Mutating a minibinder against a bacterial HTH cro/C1-type domain-containing protein

Target sequence: MTVAHKPRLTEELLNRLLATDKIDAYLNEEHIVDHDLTDYLRALLDTHDLKRAAVARESGLNATVVYDIFSGKSRPGRDHAIMLSIGLNCDLRETQRLLRLAGVSELWCKQRRDAIIIWCIEHGFDLAATDDELQRLGERPLLQSK

Starting minibinder: SKEELRRLLERFRRMVERLRNRYKRLVRKLRKHVKNPEERRRKMREFRRFARRLFRYFYEELIEILRQ

The predicted pose of the binder on its target:
């Protein structure tokens, strides 16, 4: 027999939170950990039919860095998140959600560097092609960004 | 220059696979979520435009290598 653990209802979790004497106890007992980014990244692998190794290659990020991000051991900075979205072959909508879940600012079409990146993402450019356009137009490339 | 051409062709093959992956996802999304035929045609036109620009990008990269 397979034991299925269903998530607690939102209302039930809220009531537990409001009743707790110490916030630490609630967080530990319910195992509250922010999995939104890592869950989305794994969903993208599945829906895009990709493996983490291919994502690392196409993103230009070190494989260890990519694996750490996917496991939740580290969070990407903004440029690394953009590179990751390119490696995942994301469209703009997927890229913006990934950036939001990573806790960094979304791309904004009124910002020059961002507009170039948006255009490249929507045209399916890989990292090298995107960096070519950034450099050609006098903007800082994604690869080797801090 | 032969090595540069080989690397470009390998990159091109990978980018074609990226394009194919995007096409499959677009078709799946349109079948499940977009019922308006006019909107479907618009999305397909957008996809064709981006595919043409991708191939133009590769053509220009090829020319750049050959001009060396």
């Amino acid at each position: 027999m397979t034991v299925a653990h269903k998530p607690r209802l939102t209302e039930e979790l809220l009531n537990r939170l409001l009743a707790t004497d110490k916030i630490d106890a609630y967080l530990n007992e319910e195992h509250i950990v922010d999995h939104d980014l890592t869950d989305y990244l794994r969903a993208l692998l599945d829906t895009h039919d990709l493996k983490r190794a291919a994502v690392a290659r196409e993103s230009g990020l070190n494989a260890t860095v990519v694996y750490d991000i996917f496991s939740g051991k580290s969070r990407p900075g903004r440029d690394h998140a953009i590179m990751l979205s390119i490696g995942l072959n994301c469209d703009l909508r997927e890229t913006q959600r990934l950036l939001r879940l990573a806790g960094v600012s979304e791309l904004w079409c009124k910002q020059r560097r961002d507009a170039i990146i948006i255009w490249c993402i929507e045209h399916g450019f890989d990292l090298a092609a995107t960096d070519d356009e950034l450099q050609r137009l006098g903007e800082r490339p994604l690869l080797q960004s801090k | 220059s032969k090595e540069e051409l080989r690397r470009l062709l390998e990159r091109f093959r990978r980018m074609v696979e990226r394009l194919r992956n995007r096409y499959k996802r677009l078709v799946r999304k349109l079948r499940k979520h977009v019922k308006n035929p006019e909107e479907r045609r618009r999305k397909m036109r957008e996809f064709r435009r981006f595919a043409r620009r991708l191939f133009r990008y590769f053509y220009e990269e090829l020319i750049e290598i050959l001009r060396q």

Every structure here is a prediction, and every gain, loss or tie is computed rather than measured.

What happens when the binder's Arg22, in its first helix, is mutated to Val? The design ranks far lower. Arg22 hydrogen-bonds to the target's Asn89 and to the backbone of Cys90 and Ile121. Valine is short and has no side-chain donors, which probably explains why no reliable complex is predicted.

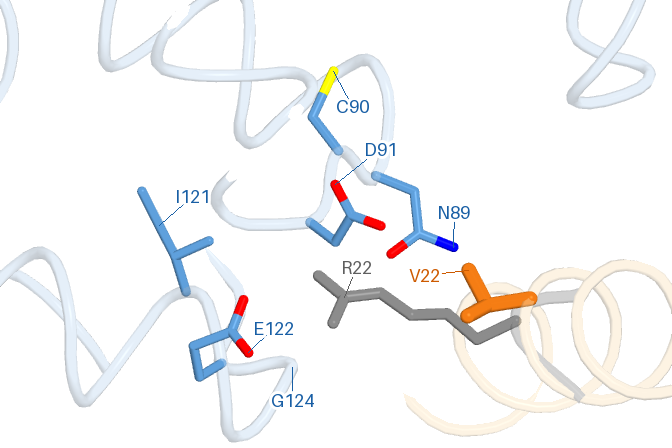
Arg22 to Val, overlaid on the earlier pose near target Asn89, Cys90 and Ile121, with the old side chain gray, the new one orange and target residues blue. Each close-up shows one of several predicted models, with close polar atoms joined by dashes; a bond that most other predictions lack is treated as absent in the text.

How does the binder fare with Leu19 to His, Glu46 to Lys and Glu60 to Arg together? Predicted affinity falls sharply, and the binder's placement becomes uncertain. None of these residues steadily touches the target, so contacts do not explain the drop, and this trial cannot separate the three.

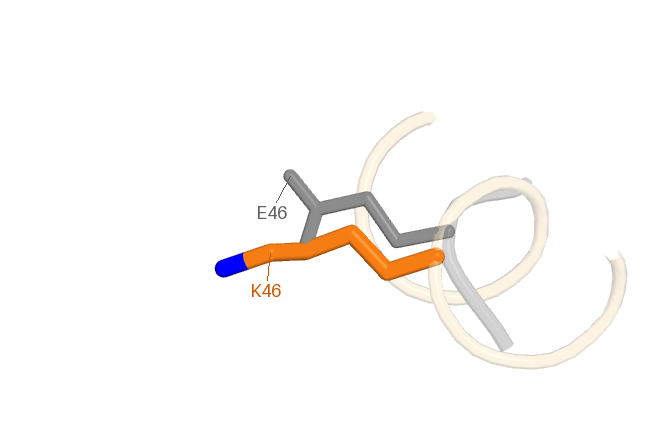
Glu46 to Lys, overlaid on the earlier pose, with no target residue near enough to draw.

What does Lys29 to Arg do in the first helix? The ranking is essentially unchanged. Lys29 forms a salt bridge with the target's Asp91, whereas the arginine sits near the positively charged Arg93. The trade looks unfavorable but has no clear cost, and the starting design remains the current lead.

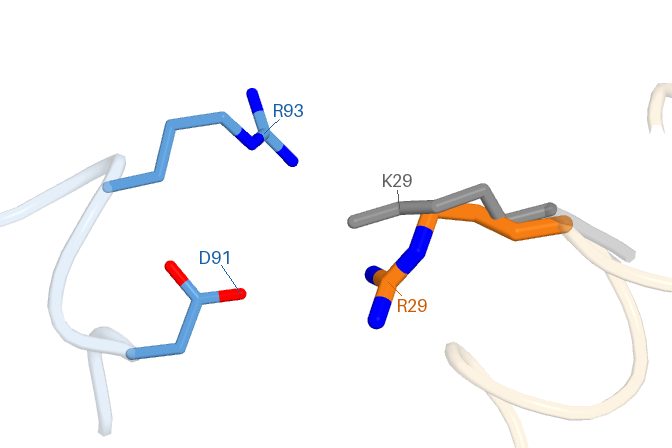
Lys29 to Arg, with target Asp91 and Arg93.

And if the binder's Arg22 goes to Tyr? The modelled interaction gets much weaker, with no dependable pose. Tyrosine is large and has a hydroxyl, but presumably neither it nor valine can reproduce the several hydrogen bonds that arginine makes at the end of a flexible chain.

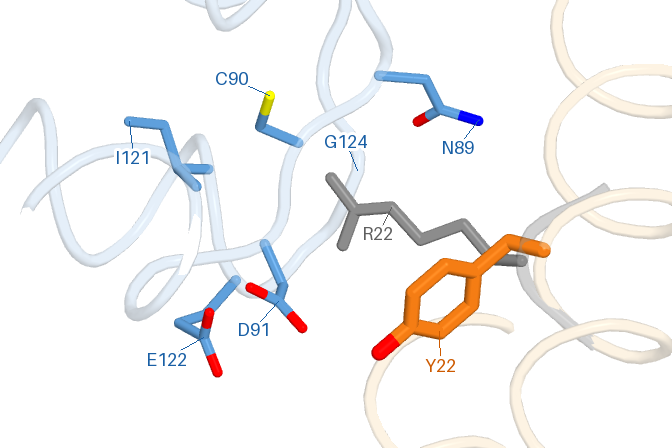
Arg22 to Tyr, overlaid on the earlier pose near target Asn89, Cys90 and Ile121.

What about Glu46 to Lys alone, in the second helix? It ranks far lower and gives no trustworthy complex, so it could account for the earlier triple mutant's result. Glu46 has no steady target contact. Reversing its charge may upset a helix already crowded with arginines and lysines.

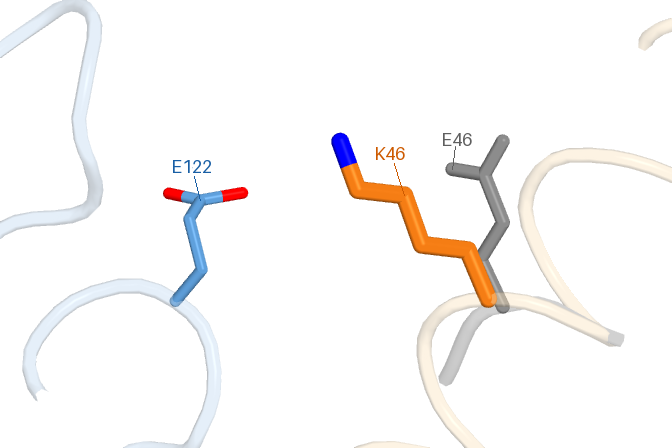
Glu46 to Lys, overlaid on the earlier pose near target Glu122.

What comes of combining Leu19 to His, Asn21 to Arg and His33 to Glu in the first helix? Predicted affinity rises sharply, and this becomes the current lead, with all three mutations carried forward. Asn21 hydrogen-bonds to the backbone of the target's His48, while the longer Arg21 reaches the backbone of Asp49 too. The binder's Arg22 also gains packing against target Gly124. His19 and Glu33 make no steady target contact, but no single mutation can be credited.

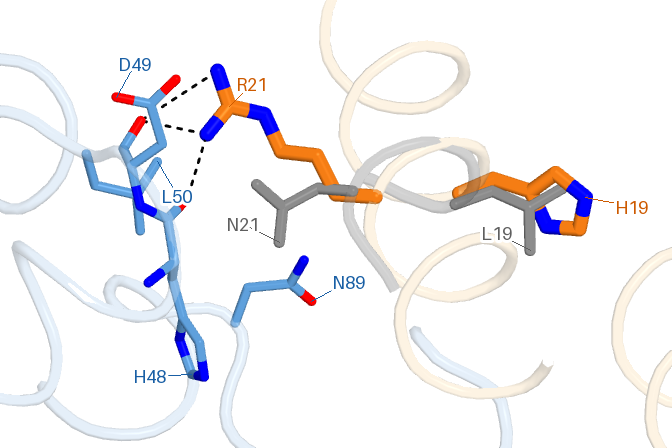
Asn21 to Arg and Leu19 to His, with target His48, Asp49, Leu50 and Asn89.

How do Arg18 to Trp, Arg22 to Thr and Tyr57 to Gln affect the new lead? The variant ranks far below it and has no reliable pose. In the lead, Arg18 hydrogen-bonds to the target backbone at Ile86, Gly124 and Phe125, and Arg22 holds its network around Asn89. Tyr57, in the second helix, packs against target Ala129 and hydrogen-bonds to Asp132. The replacements probably cannot keep these contacts, though each one's share is unknown.

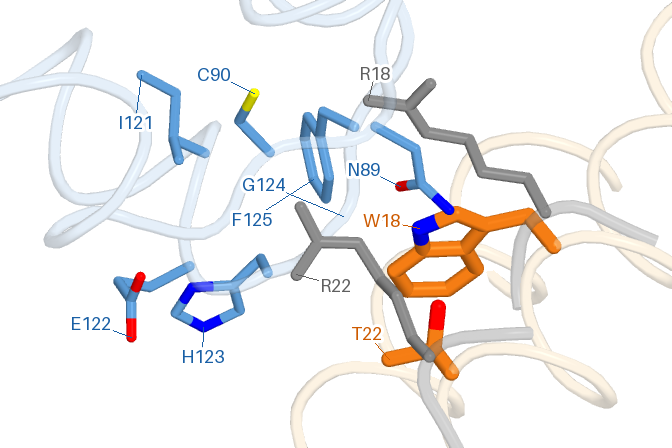
Arg18 to Trp and Arg22 to Thr, overlaid on the earlier pose near target Asn89, Cys90, Ile121, Gly124 and Phe125.

What does Glu46 to Lys do on this background? Again the modelled interaction gets much weaker and the placement is uncertain. Glu46 still makes no steady target contact, so the effect is probably indirect.

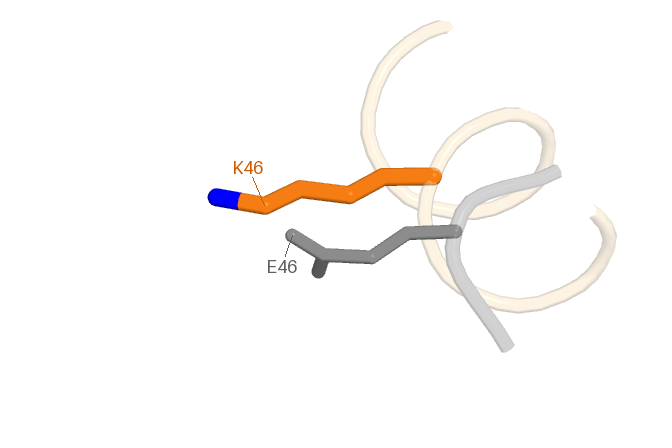
Glu46 to Lys, overlaid on the earlier pose, with no target residue within drawing range.

What follows from Tyr23 to Leu in the binder's first helix? Predicted affinity falls steeply, and no convincing complex emerges. Contacts offer no explanation, since Tyr23 has none that persists with the target. Its ring may help hold the binder's two helices in position.

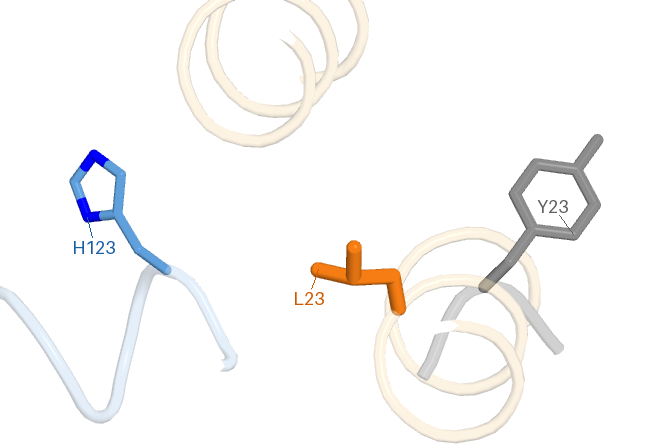
Tyr23 to Leu, overlaid on the earlier pose near target His123.

How about Arg11 to Met, Arg14 to Thr and Phe50 to Lys at once? The design ranks far lower, without a dependable pose. In the lead, Arg11 and Arg14 form salt bridges with the target's Asp126 and Glu58 respectively, and Phe50 packs against its Glu122 and His123. Removing Arg14 should ease repulsion from target Arg57, but losing both bridges and the ring plausibly costs more.

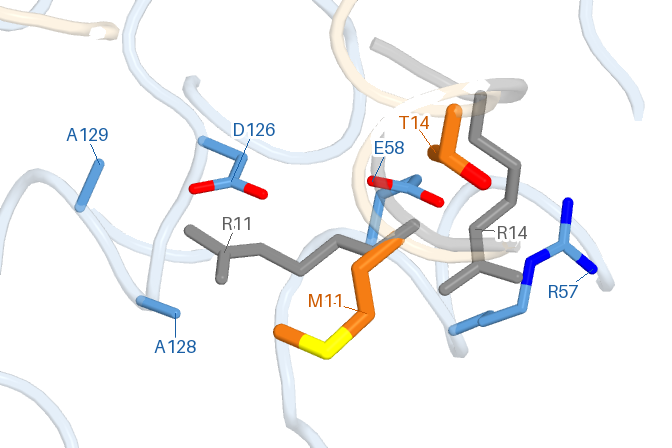
Arg14 to Thr and Arg11 to Met, overlaid on the earlier pose near target Arg57, Glu58 and Asp126.

What if the only mutation is Phe50 to Gly, in the second helix? The modelled interaction gets much weaker. The ring's packing on target Glu122 and His123 shrinks to a marginal contact with His123, and the binder's Arg14, Arg22 and Tyr57 each lose some packing. Glycine leaves a gap and may also loosen the helix.

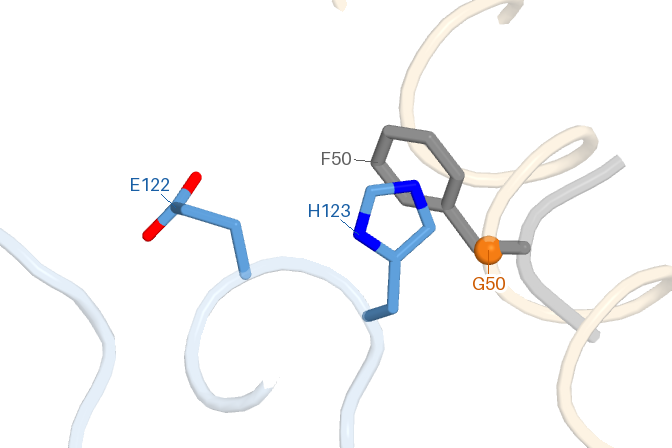
Phe50 to Gly, with target Glu122 and His123.

Where do Tyr23 to Leu, Arg53 to Ala and Leu54 to Met leave the binder? It ranks far lower, with its placement unresolved. In the lead, Arg53 lies against the target's Trp119 and His123 and hydrogen-bonds to the latter, while Leu54 packs on Phe125. Alanine cannot reach as arginine does, but Tyr23 to Leu causes a large drop alone, so the other two mutations cannot be judged.

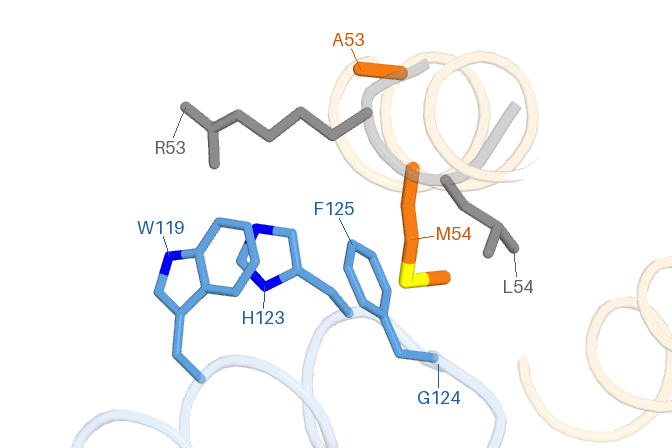
Arg53 to Ala and Leu54 to Met, overlaid on the earlier pose near target Trp119, His123 and Phe125.

What is the effect of Arg11 to Asp in the first helix? Predicted affinity falls sharply, and no pose can be trusted. Arg11 pairs with the target's Asp126, so an aspartate would remove the salt bridge and likely put repulsion in its place.

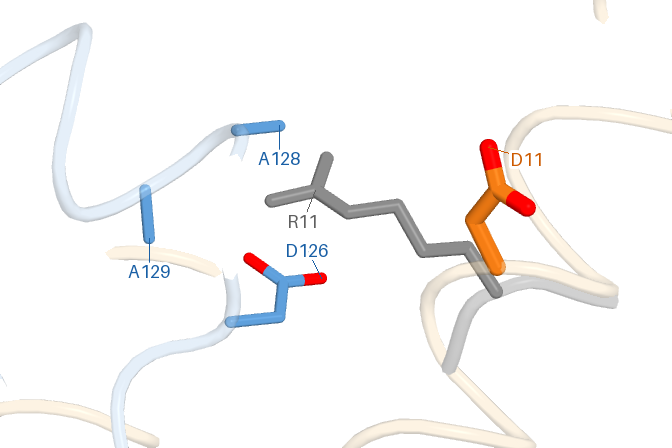
Arg11 to Asp, overlaid on the earlier pose near target Asp126, Ala128 and Ala129.

And Met15 to Ile, one helical turn along? This ranks far lower. Met15 packs against the target's Asp126, whereas isoleucine meets Gly124 and Phe125. The binder's arginines change partners too: Arg11 leaves Asp126 for Asp132, and Arg14 moves away from target Arg57 and pairs with Asp126. The stiffer, branched side chain seems to shift the helix into a less favorable fit despite the new salt bridges.

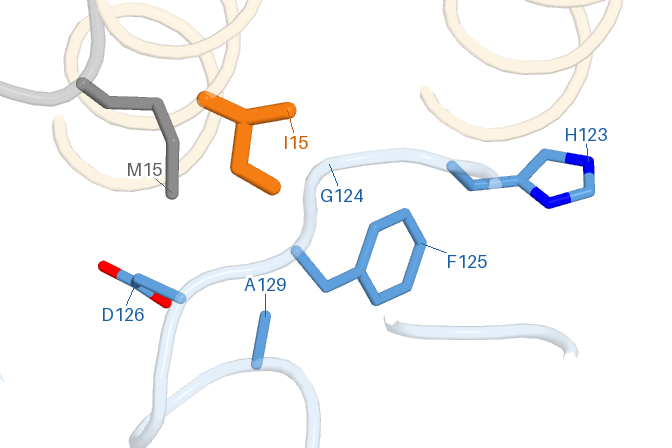
Met15 to Ile, with target Gly124, Phe125 and Asp126.

What happens with Arg21 to Asn, Phe50 to Thr and Arg52 to Leu? Predicted affinity holds about level, and the current lead stays. Asn21 keeps the backbone hydrogen bond to target His48 but not to Asp49, Thr50 still packs on His123, and position 52 has no steady target contact either way. Unless the effects cancel, neither Arg21 nor a ring at position 50 appears essential.

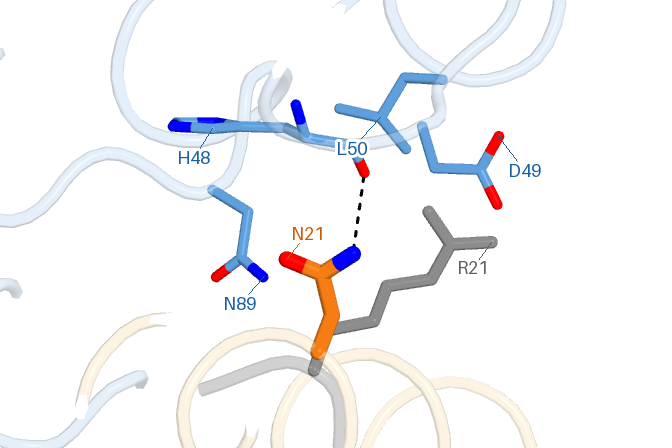
Arg21 to Asn, with target His48, Asp49, Leu50 and Asn89.

How does Lys29 to Arg fare when the binder has Glu33? The modelled interaction gets stronger, and the mutation is kept. Both lysine and arginine sit near the target's like-charged Arg93, so the gain seems to arise nearby. Glu33 now forms a salt bridge with Arg93, Arg21 packs against Asp49, and Arg25 hydrogen-bonds to His48, although Met15 and Tyr57 lose some packing. The same mutation is neutral in the starting design, suggesting that its value depends on its neighbors.

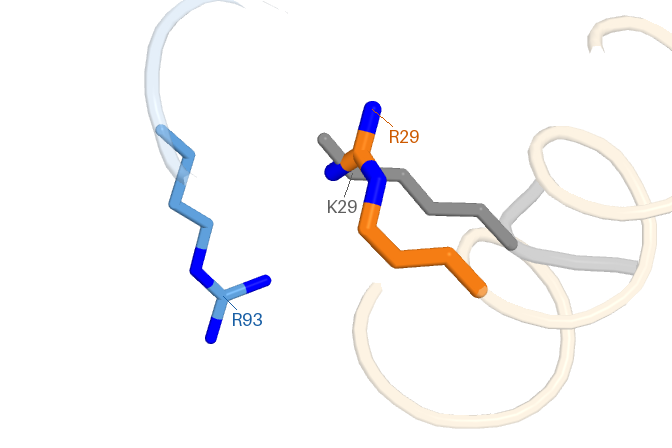
Lys29 to Arg, with target Arg93.

This last variant is the best overall. It carries Leu19 to His, Asn21 to Arg, Lys29 to Arg and His33 to Glu, ranks far higher than the start, and has a confidently predicted interface.

Final minibinder: SKEELRRLLERFRRMVERHRRRYKRLVRRLRKEVKNPEERRRKMREFRRFARRLFRYFYEELIEILRQ

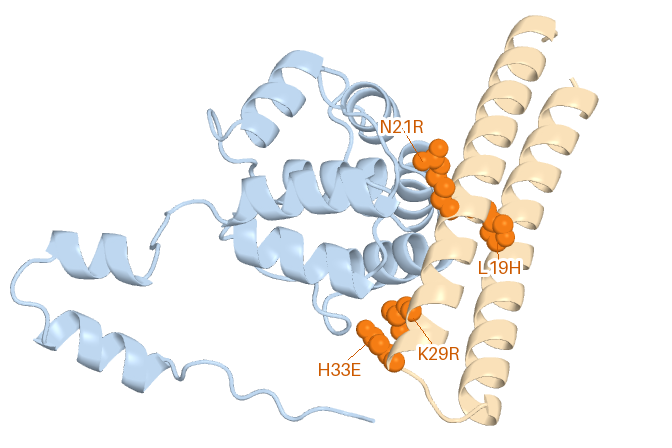
The whole final complex, with the target pale blue, the binder pale orange and the side chains that differ from the start as orange spheres.

What, then, does this target want from a binder? The predictions favor a first helix lined with long, positively charged hydrogen-bond donors. Arg22, reaching target Asn89 and the nearby backbone, and Arg11, paired with Asp126, have the clearest support. Arg14, Arg18, Arg21 and Arg25 add polar contacts, though none is tested alone. The pairing of Arg29 with Glu33, whose acid meets target Arg93, is also favored.

On the second helix, the predictions favor a side chain at position 50 that packs on target His123: phenylalanine or, in one combination, threonine. Arg53, Leu54 and Tyr57 cover the target's Trp119, Phe125 and Ala129, with their individual importance untested.

The predictions argue against valine or tyrosine at binder position 22, aspartate at 11, isoleucine at 15 and glycine at 50. They also disfavor leucine for Tyr23 and lysine for Glu46, even though neither original residue steadily touches the target.